# Antibody variants against a cyanobacterial AIG2-like protein

The target was a gamma-glutamylcyclotransferase AIG2-like domain-containing protein from Cyanobacteriota, possibly a single domain of it.

Target sequence: MIRVFVYGTLQPGERFHRPYCGDRVQVQGPALAPGRLYHLPRLNYPAMTQEPGWVRGVILGFESPEAFVKLDQLEGCRRDRPSEENEYNRLEIEVFDSQSPARSLGRVWTYYMSRQRVHNYGGIWLPEGVWHEGQLPQF

The site spanned loops around target P34, Q50 to G53 and W125 to E128, strand residues including R36, W54 and I93, and helical residues including S83 and R115. The binder was an antibody Fv, numbered here sequentially along each chain.

Starting design: VH: EVQLVQSGAEVKKPGASVKVSCKASGYTFTDNYMHWVRQAPGQGLEWIGGILPGYGNTIYRRKFQGRVTMTADTSTSTVYMELSSLRSEDTAVYYCAREDLAYLDYWGQGTLVTVSS VL: DVQVTQSPSSLSASVGDRVTITCRSSQSIQFSDGDNDLSWYLHKPGKAPQLLIYEASTRASGVPDRFSGSGSGTDFTLTISSLQPEDFATYYCMQLYNSTFTFGQGTKVEIK

Co-folded model of the target and the binder:
């Protein structure tokens, strides 16, 4: 089973969950990932950086690594080019229990954006580490 | 102008706890993580962890998990670091430092903590 | 945790010399698009550390132009083009890796 931490449009109930995750995705529950969360107002979706902090999201389980084909397409992640040309890059990380951050939930895949790219998009820091479409400040 | 002013030197016995303060001024206190970095005698700099004031988010280096607690008081713009179960190797100068986008741009003057019998 | 290794650990130099210090991470290969997550600090005994370079190559405000930074991926360099008397100190790189800050062990620059 392939596990992916999602924090934006792929979360259950968000815009791209059903189109890209399909019917057979397993929602495994909430988690914390190390990083910082930004809203990208011109693009209307979030980005997570590797800066110190916590991002709240959900672990999704997939039956097959073929899930990455669709997820990588959505996230602008390609292996056949330099990583700095990608919109996001897919990394394997350790994630933690949302109620007890010292408790590991194991290693999962997730998508990070560089700080420089977030800055170039005019990213707005979300200090609470939570993103939901339609609950964002107007900028 | 940004200023970080730390509490004075402390002398503690092994097994005790110490609480160091760092008062910030010259910027919006809740906009930036505040980190703690220490230097033991003859050693390099070592990152301990950080806190986002107002939100209470804390990140601790694994080595210090369980012994360190960071808190913040937004009414006084002051961050606190408490280190418990002190050992002689915890003797160090402790610095607070403000983070701006993954680097530490302003530092406090340092607080010497000495752990001895 | 990631190890960050500076080279050399110490060096002796004269005023006016060009000094080069390198910083290498043991684990940053998979983060090439984040290879600008490196900063350099100057530290003198009895004083707070001082930021010199951030984002690998950008000088902090008030830092003289004799200080420059370069590099990407796993290898980064601090260069002092013409060493001045106030530059004798210990220099540290700090790397962000896996949302954790890690300092190099330091490079002591001593007068010859």
């Amino acid at each position: 089973m392939i596990r992916v931490f999602v924090y934006g449009t792929l979360q259950p109930g968000e815009r791209f969950h059903r189109p890209y995750c399909g019917d057979r995705v397993q929602v495994q529950g909430p988690a914390l990932a190390p990083g910082r969360l930004y809203h990208l107002p011109r693009l209307n979706y979030p980005a997570m950086t590797q800066e110190p902090g916590w991002v709240r999201g959900v672990i999704l389980g997939f039956e097959s690594p073929e899930a990455f084909v669709k997820l990588d397409q959505l996230e602008g992640c390609r292996r056949d080019r330099p990583s700095e040309e990608n919109e996001y890059n897919r990394l394997e990380i350790e994630v933690f229990d949302s109620q007890s951050p010292a408790r590991s939930l194991g290693r999962v895949w997730t998508y990070y954006m560089s700080r420089q790219r977030v800055h170039n998009y005019g990213g707005i820091w979300l200090p609470e580490g939570v993103w939901h479409e339609g609950q964002l400040p107007q900028f | 102008e940004v200023q970080l002013v730390q509490s004075g030197a402390e002398v503690k016995k092994p097994g005790a706890s110490v609480k160091v303060s760092c008062k910030a001024s010259g910027y919006t206190f809740t906009d930036n993580y505040m980190h703690w970095v220490r230097q033991a005698p003859g050693q390099g700099l070592e990152w301990i962890g950080g806190i986002l004031p107002g939100y209470g988010n804390t990140i601790y280096r694994r080595k210090f998990q369980g012994r360190v607690t960071m808190t913040a008081d937004t009414s006084t713009s002051t961050v606190y670091m408490e280190l418990s179960s002190l050992r002689s190797e915890d003797t160090a100068v402790y610095y607070c430092a403000r983070e701006d986008l993954a680097y530490l741009d302003y530092w406090g003057q340092g607080t010497l903590v000495t752990v001895s019998s | 945790d990631v190890q960050v290794t500076q080279s050399p650990s110490s060096l002796s130099a004269s005023v006016g010399d060009r000094v080069t210090i390198t910083c290498r991470s043991s684990q940053s290969i998979q983060f090439s698009d984040g290879d600008n997550d490196l900063s350099w600090y100057l530290h003198k005994p009895g004083k707070a550390p001082q930021l010199l370079i951030y984002e690998a190559s950008t000088r902090a405000s008030g830092v003289p132009d004799r200080f420059s930074g370069s590099g990407s991926g796993t290898d980064f360099t601090l260069t002092i083009s013409s060493l001045q008397p106030e530059d004798f100190a210990t220099y540290y790189c700090m790397q962000l890796y896996n949302s954790t800050f890690t300092f190099g062990q330091g490079t002591k620059v001593e007068i010859k």

All structures and binding outcomes were computed, and none was measured.

## The light-chain loops and their surroundings

The first mutant combined heavy-chain A102Q in CDR-H3 with light-chain S99L in CDR-L3. The alanine had grazed target E51 and R115, while the serine had rested on target P34 and hydrogen-bonded to the backbone of P34, Q50 and E51. Against the target, this mutant was predicted to perform worse than the starting design. It could not be placed reliably, and both changes were dropped. Either larger side chain may have crowded the interface.

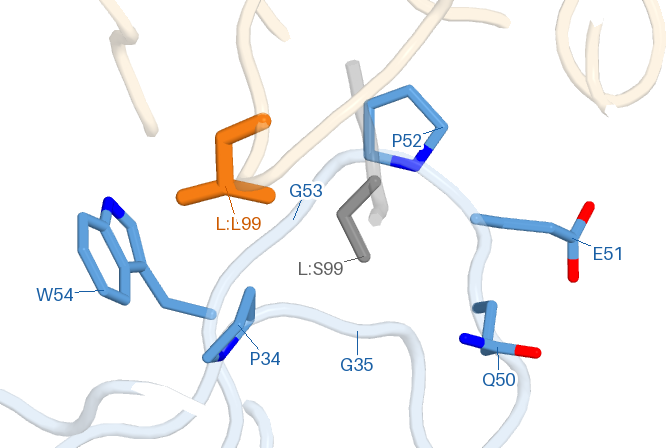
Light-chain S99L near target P34 and Q50 to W54, with the old side chain gray, the new one orange and target residues blue. Here and below, any dashes link polar atoms that lie close in one sampled model; a bond that most other predictions lack is treated as absent in the text.

Light-chain F31L replaced a CDR-L1 phenylalanine that had only brushed target Q50 and L91. The result was poorer predicted binding, so the starting design was kept. No dependable bound structure emerged, and the ring's faint contacts did not explain the loss.

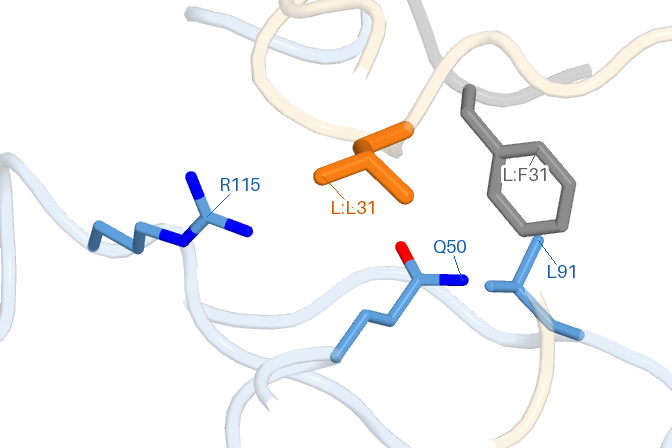
Light-chain F31L near target Q50, L91 and R115.

Light-chain N98L altered a CDR-L3 asparagine in marginal contact with target Q50 and I93. This mutant's modelled binding far outperformed that of the start, making it the best design so far. The leucine packed against target P34, Q50, I93 and Y112, and its backbone hydrogen-bonded to Q50. Heavy-chain Y33 and light-chain Y97 and S99 also gained packing, although S99 lost a hydrogen bond to the target Q50 backbone. Leucine probably suited this largely nonpolar patch better than an amide, which is costly to bury without polar partners.

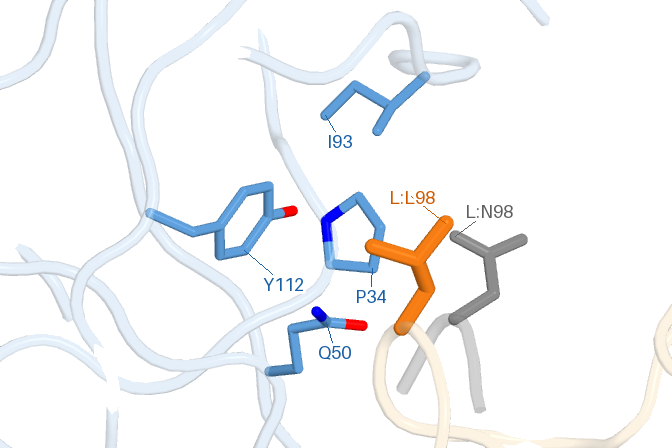
Light-chain N98L among target P34, Q50, I93 and Y112.

On that background, light-chain F31Y added a hydroxyl to a ring that now lay against target R79. With F31Y, computed binding weakened, and phenylalanine was retained. Tyrosine met the same arginine, so the contacts offered no clear cause.

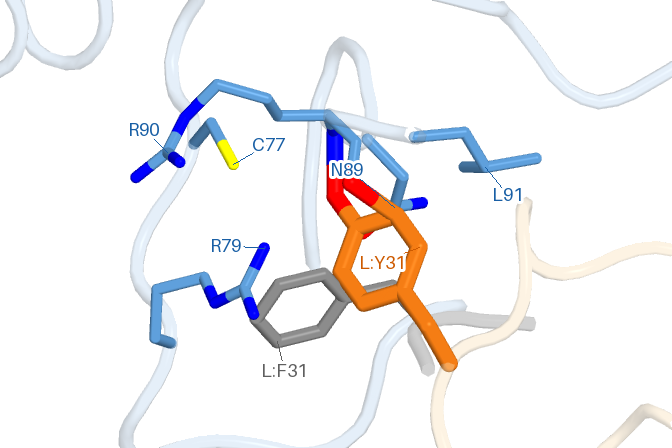
Light-chain F31Y near target R79, N89 and L91.

## CDR-H2 and the CDR3 loops

The next mutant joined heavy-chain L52E/T58A to light-chain S99A. In CDR-H2, L52 had rested on target W125, and the T58 backbone had hydrogen-bonded to target W54. Light-chain S99 had packed against target P34 and P52 and bonded to the backbone of G35, Q50, E51 and G53. The mutant was predicted to perform better than the best design so far, and all three changes were carried forward.

Heavy-chain E52 reached target P127 as well as W125, and heavy-chain A58 kept the backbone bond. Light-chain A99 preserved the packing and the backbone bond to target Q50, suggesting that the serine hydroxyl was dispensable. Some contacts disappeared elsewhere, including a hydrogen bond from heavy-chain N57 to target P127. No single change could be credited.

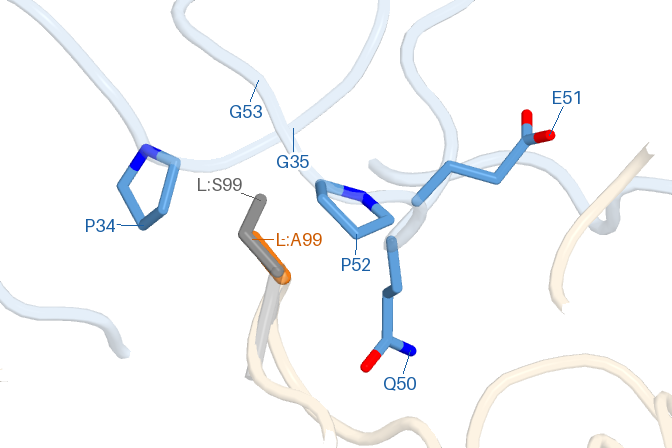
Light-chain S99A beside target P34, G35 and Q50 to G53.

Heavy-chain E52L/Y55F/A102E came next. E52 had contacted target W125 and P127, Y55 had lain on target P127 and E128, and A102 had met target R115. The prediction was poorer binding than for the best design so far, and the changes were discarded. Heavy-chain L52 and F55 kept the same partners, while heavy-chain I59 lost contact with target G53. Heavy-chain E102 packed against target E51 and R115, bringing its negative charge close to that of E51. Repulsion was a plausible cause, though this change was not tested alone.

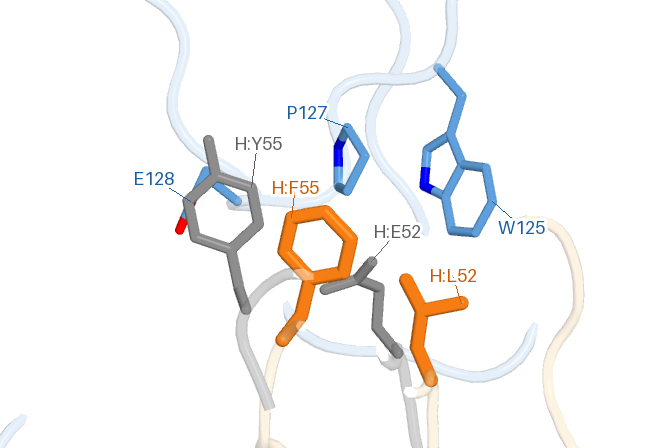
Heavy-chain E52L/Y55F beside target W125, P127 and E128.

## The edges of the site

Light-chain F31E put an acid in place of the ring, which in the best design so far just grazed target S83. The mutant's predicted binding paralleled that design's, and the change was not adopted. Glutamate made no persistent contact, suggesting that the ring contributed little on this background.

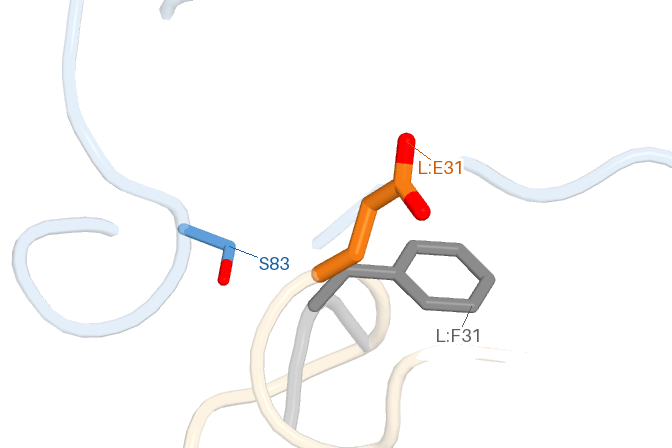
Light-chain F31E near target S83.

Light-chain F31E/Y97R paired the same change with one in CDR-L3. The old residues had only skimmed target S83 and Q50, respectively. With both changes, modelled binding held steady, and the best design so far stood. Light-chain S32 and D33 gained hydrogen bonds to target S83 and Q50, respectively, but both new side chains hardly engaged the target, which may explain their lack of effect.

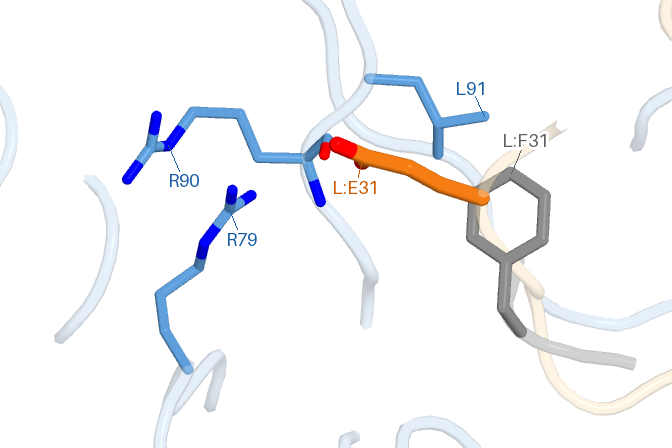
Light-chain F31E near target R79, R90 and L91, with the old binder laid onto the new pose.

Heavy-chain Y55H exchanged the ring lying on target P127 and E128. Against the target, this mutant was expected to perform on par with the best design so far, and tyrosine stayed. Histidine kept the packing and added a hydrogen bond to target E128, perhaps worth little in competition with water.

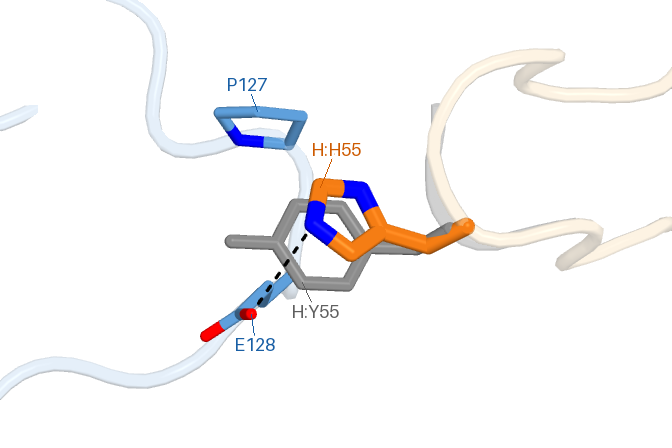
Heavy-chain Y55H beside target P127 and E128.

Heavy-chain Y103A was then combined with light-chain F31E. The CDR-H3 tyrosine had made no lasting target contact, and the phenylalanine had brushed target S83. The outcome was improved predicted binding, and this mutant became the best design so far. Heavy-chain A103 also lacked steady contact, but the light-chain E31 backbone hydrogen-bonded to target S83, and light-chain E55 gained packing against target R115. Because F31E alone had been neutral, the gain appeared to require Y103A, by itself or in concert with it. Removing the bulky ring may have let neighboring loops settle differently.

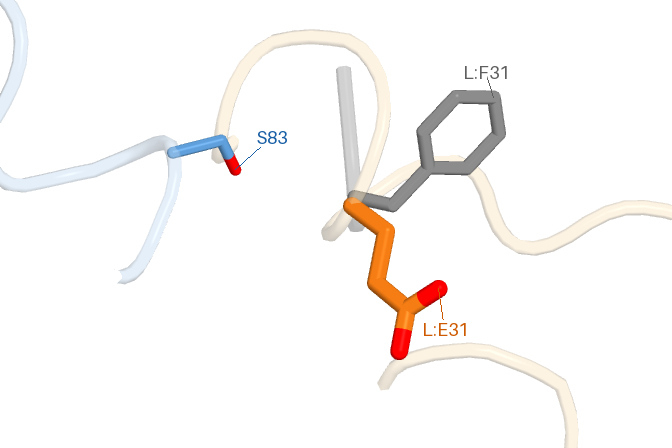
Light-chain F31E beside target S83.

## The center of the site and CDR-H1

Heavy-chain E99D/L101I was tested with light-chain A99G. Heavy-chain E99 had formed a salt bridge with target R36 while lying near target E51, and heavy-chain L101 had grazed target R115. Light-chain A99 had packed against target P34 and P52, with a backbone bond to Q50. In computed binding, the mutant underperformed the best design so far and was set aside. The heavy-chain contacts persisted, and light-chain D33 and L96 gained contact with target Q50, but glycine kept only the backbone bond. Lost methyl packing or a looser loop could have been responsible, although the heavy-chain changes could not be excluded.

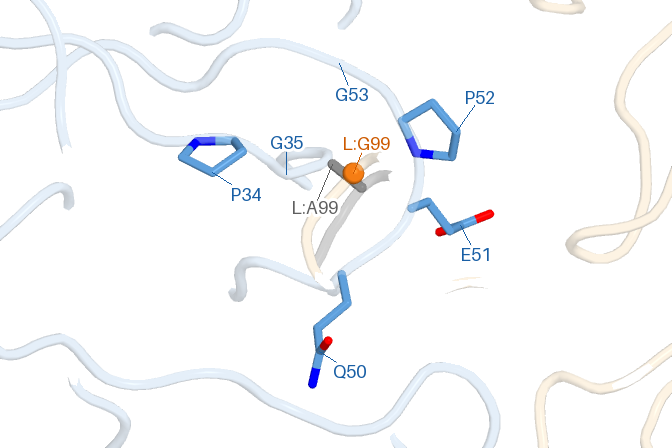
Light-chain A99G beside target P34, Q50 and P52.

Heavy-chain D31S removed a CDR-H1 charge that lay at the fringe of target W125. With D31S, predicted binding stayed about level, and aspartate was kept. Serine touched the tryptophan just as faintly, consistent with a peripheral position.

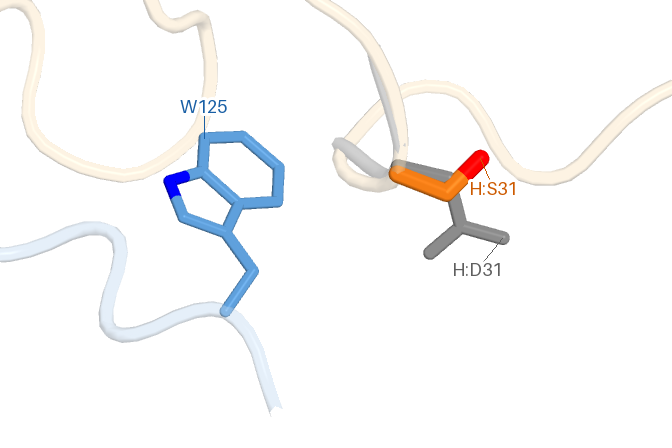
Heavy-chain D31S near target W125.

Another mutant carried heavy-chain T30A/I59T and light-chain L98F. Heavy-chain T30 had skimmed target W125, and heavy-chain I59 had covered target P52, G53 and W54. Light-chain L98 had packed against target Q50, I93 and Y112, with a backbone bond to Q50. The mutant was predicted to perform worse than the best design so far and was not retained. Light-chain F98 kept those contacts and added target L91, and heavy-chain A30 remained marginal. Heavy-chain T59, however, only brushed target G53 and W54. That lost nonpolar packing seemed the likeliest cause, although the changes were not separated.

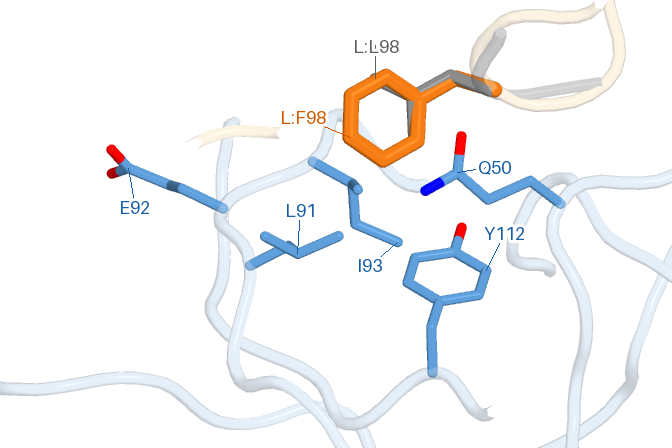
Light-chain L98F among target Q50, L91, I93 and Y112.

Heavy-chain Y33D replaced a CDR-H1 ring nestled against target R36, P52, G53 and W125. The verdict was far poorer predicted binding, and the change was rejected. The mutant could not be positioned with confidence. A short, charged side chain probably could not replace the ring's broad packing, even with an arginine nearby.

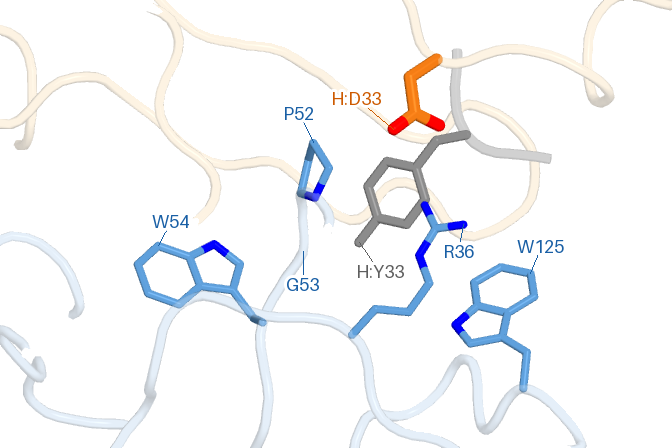
Heavy-chain Y33D among target R36, P52, G53 and W125.

## The whole interface

The best design overall carried heavy-chain L52E/T58A/Y103A and light-chain F31E/N98L/S99A. Its interface was modelled with confidence, and its predicted binding was far better than that of the start.

Final design: VH: EVQLVQSGAEVKKPGASVKVSCKASGYTFTDNYMHWVRQAPGQGLEWIGGIEPGYGNAIYRRKFQGRVTMTADTSTSTVYMELSSLRSEDTAVYYCAREDLAALDYWGQGTLVTVSS VL: DVQVTQSPSSLSASVGDRVTITCRSSQSIQESDGDNDLSWYLHKPGKAPQLLIYEASTRASGVPDRFSGSGSGTDFTLTISSLQPEDFATYYCMQLYLATFTFGQGTKVEIK

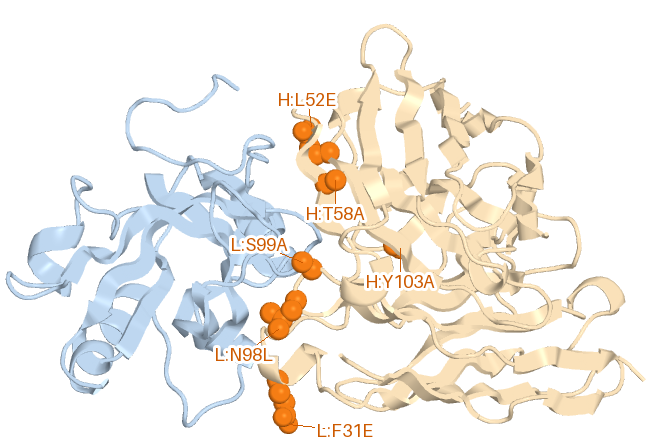
The final complex, with the target pale blue, the binder pale orange and side chains that differ from the start as orange spheres.

The predictions most clearly favored tyrosine at heavy-chain 33, against target R36, P52 and W125, and nonpolar leucine at light-chain 98, against target I93 and Y112. Combined changes more tentatively supported isoleucine at heavy-chain 59 and small alanines at light-chain 99 and heavy-chain 102 and 103. Salt bridges completed the favored interface: heavy-chain E99 with target R36, heavy-chain R62 with target E94, and light-chain D37 and E55 with target R115.

Heavy-chain 31 tolerated serine and heavy-chain 55 histidine, while light-chain 31 accepted glutamate but fared worse with leucine or tyrosine on earlier backgrounds. The predictions argued most strongly against trading the heavy-chain 33 ring for a small acid. With less certainty, they disfavored leucine or glycine at light-chain 99, a smaller polar residue at heavy-chain 59, and a longer or acidic side chain at heavy-chain 102, beside target E51.